Biochemist: The target is the dinitrogenase iron-molybdenum cofactor protein from a Clostridiales bacterium: MIIAVASMKDQVAQHFGHCESFLLYNTDNSQTKNIPNPGHKPGFLPNFLGDQGVEVIIAGGMGVAAIEIFNSRNIQVITGAQGSALEAALAFSRGELDSTGAACEEHGH

The starting antibody Fv, numbered sequentially along each chain, is: VH: EVKLVESGGGLVAPGGSLKLSCAASGFDFEYDSMSWVRQTPEKRLEWVAYINHNGNEKYYPDTVKGRFTISRDNAKNTLYLQMSSLKSEDTAIYYCIRHLLPDTYWGQGTTLTVSS VL: DVLMTQTPLSLPVSLGDQASISCRSSQTLLDKDGDIYLEWYLQKPGQSPKLLIYRASNRGSGVPDRFSGSGSGTDFTLKISRVEAEDLGVYYCFQSREDPETFGGGTKLEIK

Co-folded model of the target and the binder:
Amino acid sequence: MIIAVASMKDQVAQHFGHCESFLLYNTDNSQTKNIPNPGHKPGFLPNFLGDQGVEVIIAGGMGVAAIEIFNSRNIQVITGAQGSALEAALAFSRGELDSTGAACEEHGH
Amino acid sequence: EVKLVESGGGLVAPGGSLKLSCAASGFDFEYDSMSWVRQTPEKRLEWVAYINHNGNEKYYPDTVKGRFTISRDNAKNTLYLQMSSLKSEDTAIYYCIRHLLPDTYWGQGTTLTVSS
Amino acid sequence: DVLMTQTPLSLPVSLGDQASISCRSSQTLLDKDGDIYLEWYLQKPGQSPKLLIYRASNRGSGVPDRFSGSGSGTDFTLKISRVEAEDLGVYYCFQSREDPETFGGGTKLEIK
């Protein structure tokens, strides 16, 4: 299983779309890889992470449109995470991290 | 250290063809979307081609569509722009662009002059 | 195409002045998740452009805090709180929300 964590300076990013990088954690071999955020165009990131074999994305917050695209690719979304990005991935892999469920909205209209 | 080095510019007659290259180093090229942006003699910046990380999505403005082809070789860390049916309006400095938050990177540019 | 209109075209300043550059887009650059697809670039004389601001208000890597971006929707502003000699050059706004991606016409920051 490959878990991605949206990261800002080794911490869980509080806004998915503004993160600096993605920490990819492979639960099968315990290896990590840091991928600088290649996001440029709207809608790019969910398809990109899917192409990396990501099955779970962890962030502090994420907008509704991004969550819908991830879900359409069968990628599980975990929101409400905080603290170390690596520790969030490890906690999820041990069944110790649950989504708090709220979508992030910068402009609630 | 991120480096983008463009090459292949020169003087070409109208109707001619030229292929630009961009050698990338200091990052995992295969993860990044790339573009070509040109700067005209009037200092206007114009986006001319985009390619995603695996090359399965490519976009062009109407001004170059059908004449320019962007491509990439991820094994060689190289981005390309094949240009054909060149016009005097294509005279510009052509920049290779790595799309990255927060650090979109531009190469140094290579100059194309289309003149009779 | 999204038209990006910058004002002024030329901005003469004295060193230490505050400077303000405007960019207006013909369509909103705000998406429904609240992301704003606007960037600012500085091209110093003899150099390629470099990123200053991404997502309208976030400073790029290594960009001094005297640079700030603001705005949403269609109206955007870049401010320099105290102009230094290294800030001289041409400033461009850029949108990536809609294809084709488009630049503003540029604003030249220069000494009076």
């Amino acid at each position: 299983m490959i878990i991605a964590v949206a990261s800002m300076k080794d911490q869980v990013a509080q806004h998915f779309g503004h993160c600096e990088s993605f920490l990819l954690y492979n639960t099968d071999n315990s290896q990590t890889k840091n991928i600088p955020n290649p996001g440029h165009k709207p809608g790019f990131l969910p398809n990109f992470l899917g192409d990396q074999g990501v099955e779970v994305i962890i962030a502090g917050g994420m907008g509704v449109a991004a969550i819908e695209i991830f879900n359409s690719r069968n990628i599980q979304v975990i929101t409400g995470a905080q603290g170390s990005a690596l520790e969030a991935a490890l906690a999820f892999s041990r069944g110790e991290l649950d989504s708090t469920g709220a979508a992030c909205e910068e402009h609630g209209h | 250290e991120v480096k983008l080095v463009e090459s292949g510019g020169g003087l070409v007659a109208p109707g001619g063809s030229l292929k630009l290259s961009c050698a990338a180093s200091g990052f995992d090229f295969e993860y990044d979307s790339m573009s070509w942006v040109r700067q005209t003699p009037e200092k206007r910046l114009e986006w001319v081609a985009y390619i995603n990380h695996n090359g399965n999505e490519k976009y062009y403005p109407d001004t170059v569509k059908g004449r320019f082809t962007i491509s990439r070789d991820n094994a060689k860390n190289t981005l390309y722009l094949q240009m054909s049916s060149l016009k005097s309006e294509d005279t510009a400095i052509y920049y290779c662009i790595r799309h990255l938050l927060p650090d979109t990177y531009w190469g140094q540019g290579t100059t194309l002059t289309v003149s009779s | 195409d999204v038209l990006m209109t910058q004002t002024p075209l030329s901005l003469p300043v004295s060193l230490g002045d505050q400077a303000s550059i405007s960019c207006r887009s013909s369509q909103t650059l705000l998406d429904k998740d609240g992301d704003i697809y606007l960037e600012w670039y500085l091209q110093k004389p003899g150099q390629s452009p470099k990123l200053l601001i991404y997502r309208a208000s976030n400073r790029g890597s290594g960009v001094p805090d005297r640079f700030s971006g603001s705005g949403s929707g269609t109206d955007f502003t870049l401010k320099i709180s105290r102009v230094e000699a290294e800030d001289l050059g041409v400033y461009y706004c850029f949108q990536s929300r809609e294809d084709p991606e488009t630049f503003g016409g540029g604003t030249k920051l220069e000494i009076k």

Structural biologist: Every structure and binding effect here is a prediction model's estimate, not a measurement.

Biochemist: The first round is heavy Y31M + heavy H99Y. Keep or toss?

Structural biologist: Toss; predicted binding is far worse. Heavy Tyr31 hydrogen-bonds to target Lys33 and lies against Ile35, Phe48 and Gln52, while heavy His99 hydrogen-bonds to target His40. With both replaced, no reliable binding pose emerges, and this round cannot separate their effects.

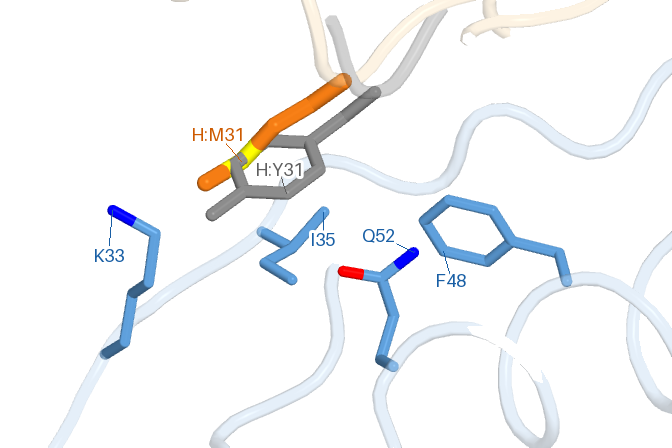
Heavy Y31M laid onto the reference pose, with the old side chain gray, the new one orange, and target Lys33, Ile35, Phe48 and Gln52 blue. Here and below, any dashes link polar atoms that lie close in one sampled model; the description keeps to bonds found in a majority of the models.

Biochemist: Does light E101W compromise recognition of the target?

Structural biologist: Yes, severely, in the prediction. Light Glu101 hydrogen-bonds to target His40 and forms a salt bridge with Lys41. Tryptophan leaves the complex uncertain, probably because a bulky, neutral ring cannot replace that pairing.

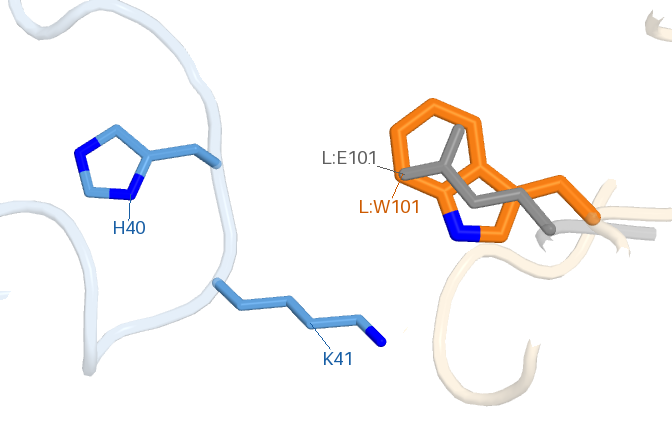
Light E101W beside target His40 and Lys41.

Biochemist: What's the verdict on heavy L101T + light L30N?

Structural biologist: Indifferent: predicted binding is about the same, so the starting design remains our reference. Heavy Thr101 keeps leucine's backbone hydrogen bond to target Asn37 and adds bonds to the Gly39 backbone, but heavy Leu100 loses touch with target Asn37. Light position 30 makes no lasting contact either way. Gains and losses may cancel.

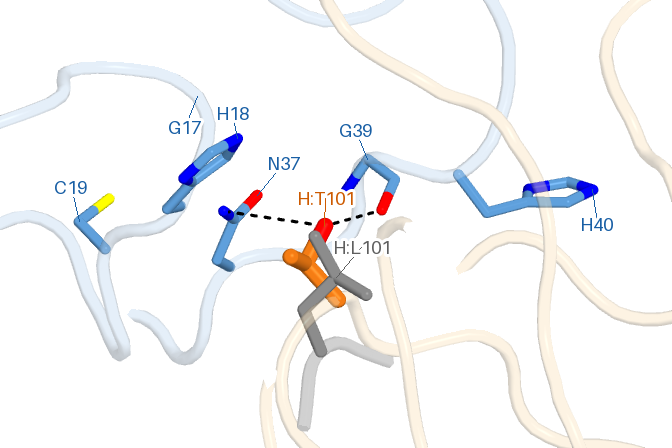
Heavy L101T near target Asn37, Gly39 and His40.

Biochemist: Compared with the reference, does heavy H99L improve binding?

Structural biologist: No, modelled binding is on a par, so histidine stays. Leucine gives up the hydrogen bond to target His40 but still rests against it, and heavy Leu101 gains contact with target Gly39. That bond seems dispensable if the packing survives.

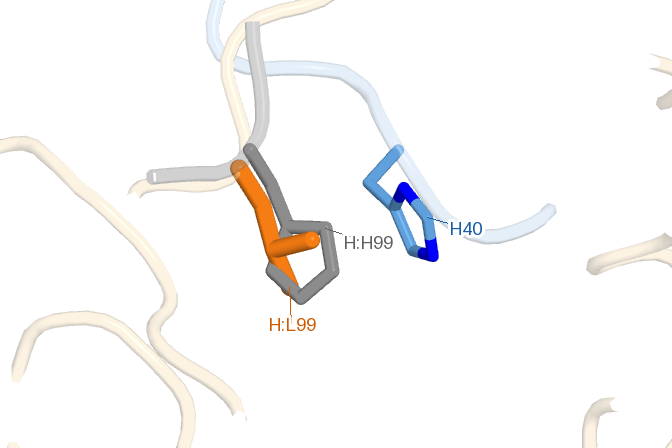
Heavy H99L beside target His40.

Biochemist: Does heavy Y31D represent an improvement?

Structural biologist: No, a large predicted regression, with no dependable pose. Aspartate could in principle attract target Lys33, but it is probably too short and polar to cover Ile35 and Phe48 as tyrosine does.

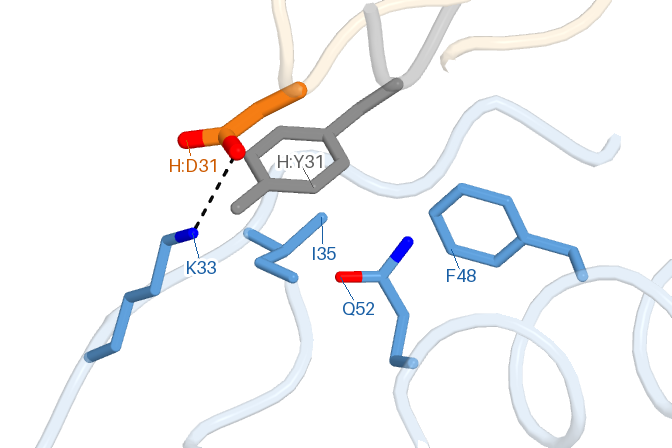
Heavy Y31D with target Lys33, Ile35, Phe48 and Gln52.

Biochemist: Pick a word for binding with heavy H99Y alone: stronger or weaker?

Structural biologist: Weaker, by a wide predicted margin. The antibody can no longer be placed with confidence. Since histidine and leucine both fit against target His40, tyrosine is probably too large. This change could account for the first round by itself, leaving the effect of heavy Met31 unknown.

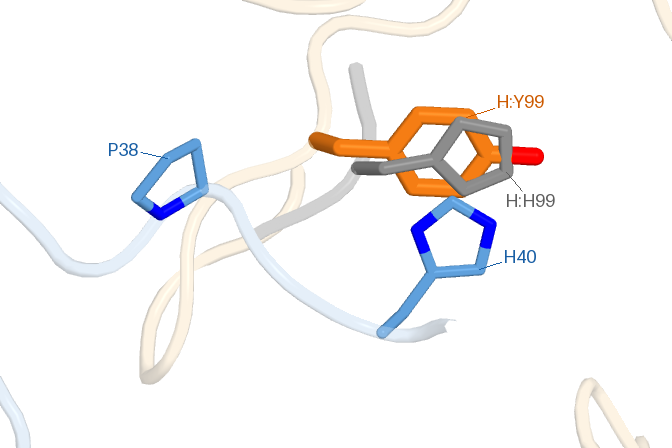
Heavy H99Y near target Pro38 and His40.

Biochemist: Heavy N52M: keep or toss?

Structural biologist: Toss; computed binding worsens. Heavy Asn52 only grazes target Phe44, whereas methionine settles against it. However, heavy His53 loses its hydrogen bond to target Asp51, and contacts with target Lys41 and Ala65 shift or disappear. The longer side chain may gain its packing at its neighbours' expense.

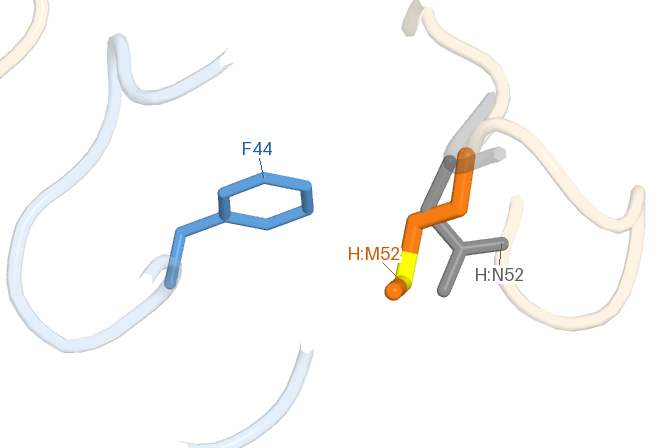
Heavy N52M beside target Phe44.

Biochemist: Does heavy L101H + light R97M compromise recognition?

Structural biologist: No, predicted recognition improves, and the pair enters the reference. The contacts don't readily explain why. Heavy His101 only brushes target Asn37 and Gly39, losing leucine's backbone bond, and light Met97 skims target Pro42 as arginine did. Light Tyr37 gains contact with target His40 and Lys41, but other contacts go, including light Lys32 with target Ala65. Neither change can take the credit alone.

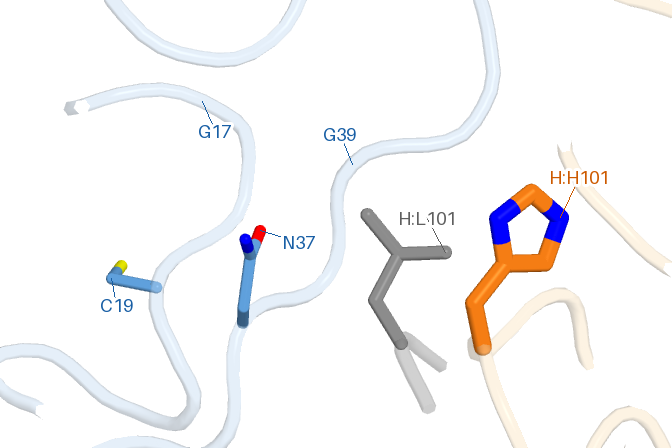
Heavy L101H with target Gly17, Cys19, Asn37 and Gly39.

Biochemist: Against that new reference, does heavy H99Y + light D33Y bind better?

Structural biologist: No, predicted binding declines sharply, and the pose is unresolved. Light Asp33 hydrogen-bonds to the backbone of target Val64, Ala65 and Ala66, at the start of a helix, where exposed amides suit a carboxylate. Tyrosine probably cannot copy that, but heavy H99Y, beside target His40, is already damaging alone, so the light change's own cost is unclear.

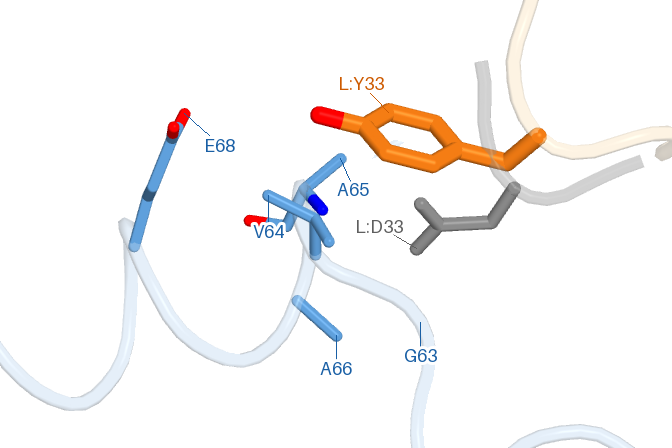
Light D33Y laid onto the reference pose, near target Gly63, Val64, Ala65 and Ala66.

Biochemist: Is light D31L an improvement?

Structural biologist: No, a predicted regression. Leucine presses against target Pro42, which aspartate hardly reaches, and some backbone bonds form elsewhere. Yet light Asp33 loses its bonds to target Val64 and Ala65. I infer that light Asp31 helps hold its loop in position against the helix.

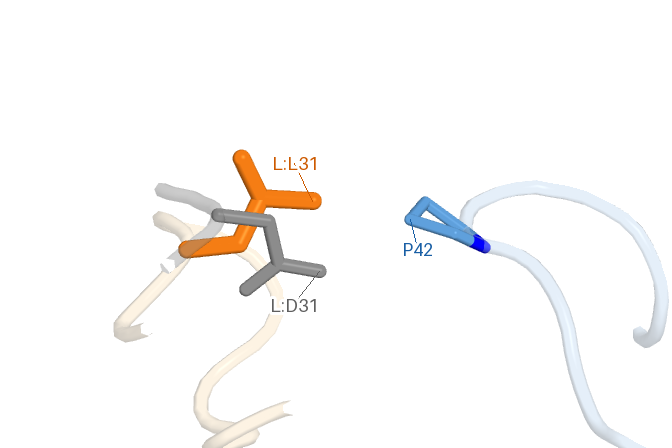
Light D31L beside target Pro42.

Biochemist: Light D35Y: stronger or weaker?

Structural biologist: Much weaker, as modelled. Light Asp35 hydrogen-bonds to target His18, and tyrosine yields no trustworthy complex. A compact acid probably suits that histidine better than a large ring does.

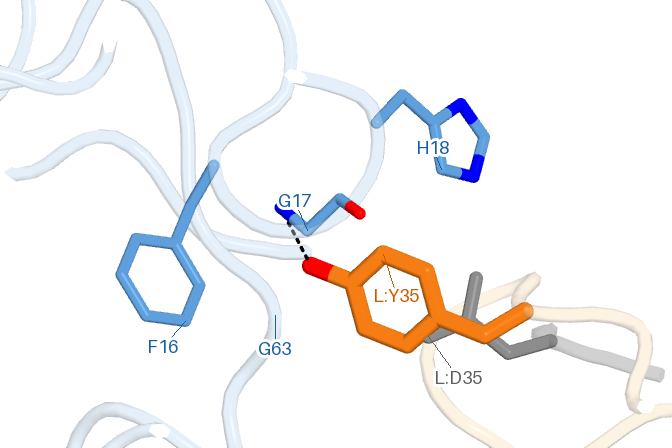
Light D35Y with target Phe16, Gly17, His18 and Gly63.

Biochemist: Keep or toss heavy Y31E?

Structural biologist: Toss; predicted binding falls steeply. Glutamate does form a salt bridge with target Lys33, but abandons tyrosine's packing against Ile35, Phe48 and Gln52. Several contacts with target His40 also go. The charge pair apparently cannot repay the loss of the ring.

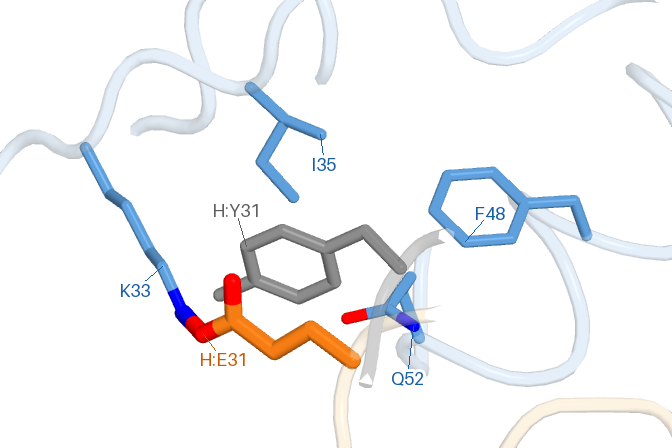
Heavy Y31E with target Lys33, Ile35, Phe48 and Gln52.

Biochemist: Does heavy Y50D compromise recognition?

Structural biologist: Yes, the predicted loss is large. Heavy Tyr50 lies against target Lys41, and aspartate trades that packing for a salt bridge. Meanwhile, heavy His53 and His99 lose their hydrogen bonds to target Asp51 and His40, respectively. With acidic partners already on the light chain, target Lys41 may benefit more from a ring along its hydrocarbon stem.

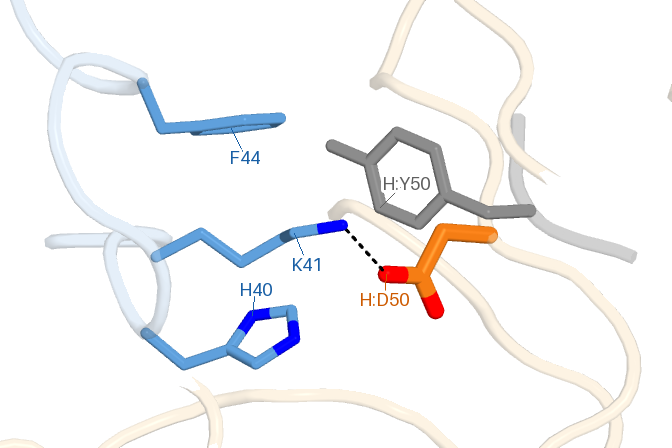
Heavy Y50D near target His40, Lys41 and Phe44.

Biochemist: What's the verdict on heavy Y31K?

Structural biologist: Unfavorable: far weaker predicted binding, with no settled pose. Lysine would put a positive charge where tyrosine bonds to target Lys33. Since both acids also fare badly, though, the likelier common cause is losing the aromatic cover over target Ile35 and Phe48.

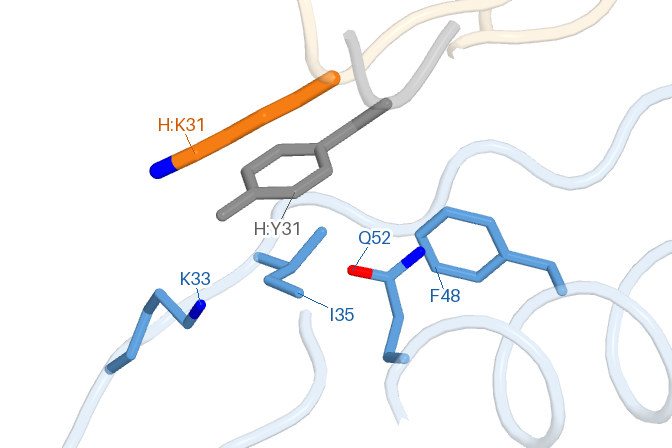
Heavy Y31K laid onto the reference pose, with target Lys33, Ile35, Phe48 and Gln52.

Biochemist: Compared with the reference, does light K32R improve binding?

Structural biologist: Yes, predicted binding improves, and the change is carried forward. Light Lys32 has no persistent contact in the reference, whereas arginine rests on target Ala65 and forms a salt bridge with Glu68. The charge is the same, so arginine's reach and broad guanidinium group probably make the difference.

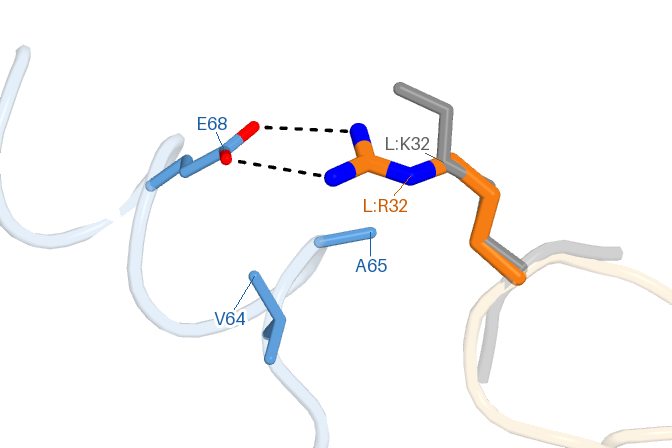
Light K32R beside target Val64, Ala65 and Glu68.

Biochemist: Does light Y37K represent an improvement?

Structural biologist: No, a large computed regression. Light Tyr37 lies across target His40, Lys41 and Pro42, and lysine gives no convincing pose. It lacks the ring's flat surface and may also repel target Lys41.

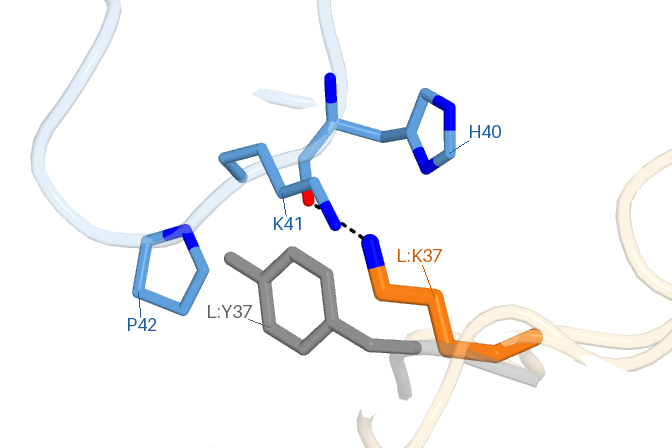
Light Y37K with target His40, Lys41 and Pro42.

Biochemist: Heavy P102R: stronger or weaker?

Structural biologist: Stronger, by prediction, so it joins the reference. Proline makes no regular contact, while arginine lies against target Met8 and Glu20 and forms a salt bridge with the latter. Heavy His101 also gains contact with target His18 and a backbone bond to Asn37, though some packing at target Pro36 and His40 is lost. The new charge pair probably helps, and removing proline may let the loop adjust.

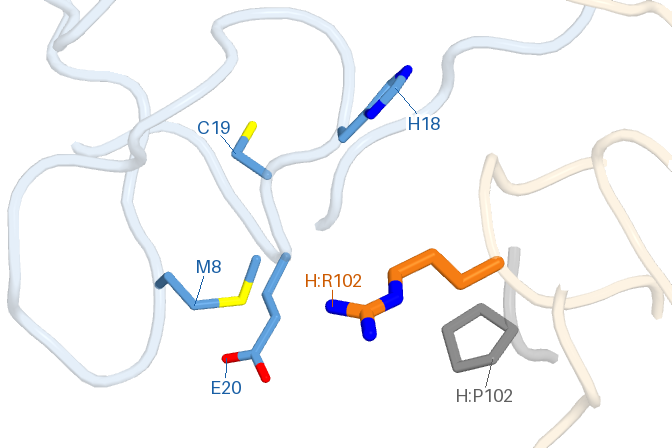
Heavy P102R near target Met8, His18, Cys19 and Glu20.

Biochemist: Which design comes out best overall?

Structural biologist: The one with heavy L101H + heavy P102R + light K32R + light R97M. It is predicted to bind far better than the start, with a confidently modelled interface: VH: EVKLVESGGGLVAPGGSLKLSCAASGFDFEYDSMSWVRQTPEKRLEWVAYINHNGNEKYYPDTVKGRFTISRDNAKNTLYLQMSSLKSEDTAIYYCIRHLHRDTYWGQGTTLTVSS VL: DVLMTQTPLSLPVSLGDQASISCRSSQTLLDRDGDIYLEWYLQKPGQSPKLLIYRASNRGSGVPDRFSGSGSGTDFTLKISRVEAEDLGVYYCFQSMEDPETFGGGTKLEIK

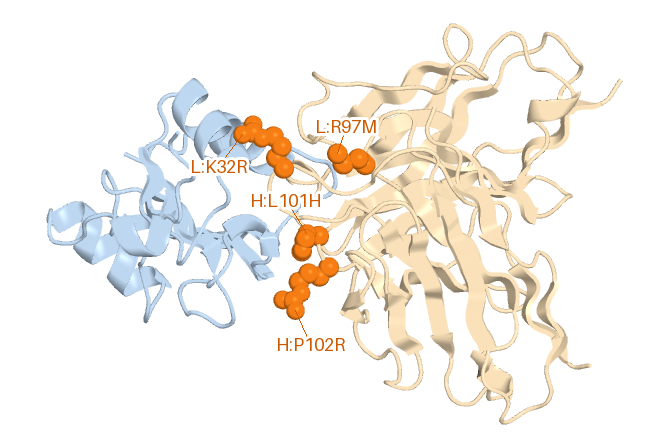
The final complex, with the target pale blue, the antibody pale orange, and side chains that differ from the start as orange spheres.

Biochemist: So what does this target want from a binder?

Structural biologist: The predictions favor surrounding the target's His40, Lys41 and Pro42 loop with rings and acids: heavy Tyr50 and light Tyr37 for packing, and light Glu101 for polar pairing. Heavy position 99 suits a medium-sized histidine or leucine, while heavy Tyr31 covers target Ile35 and Phe48. Light Asp35 meets target His18, and light Asp33 caps the helix at target Val64, apparently supported by light Asp31.

Predicted gains come from arginines at light 32 and heavy 102, which reach target Glu68 and Glu20 from previously unengaged positions, and from heavy His101 with light Met97, supported only as a pair. The predictions disfavor swapping the interface tyrosines for charged residues, even when a salt bridge forms, and putting large rings at heavy 99, light 35 or light 101. They also argue against extra hydrophobic contact at heavy 52 or light 31 that costs a neighbour its hydrogen bonds.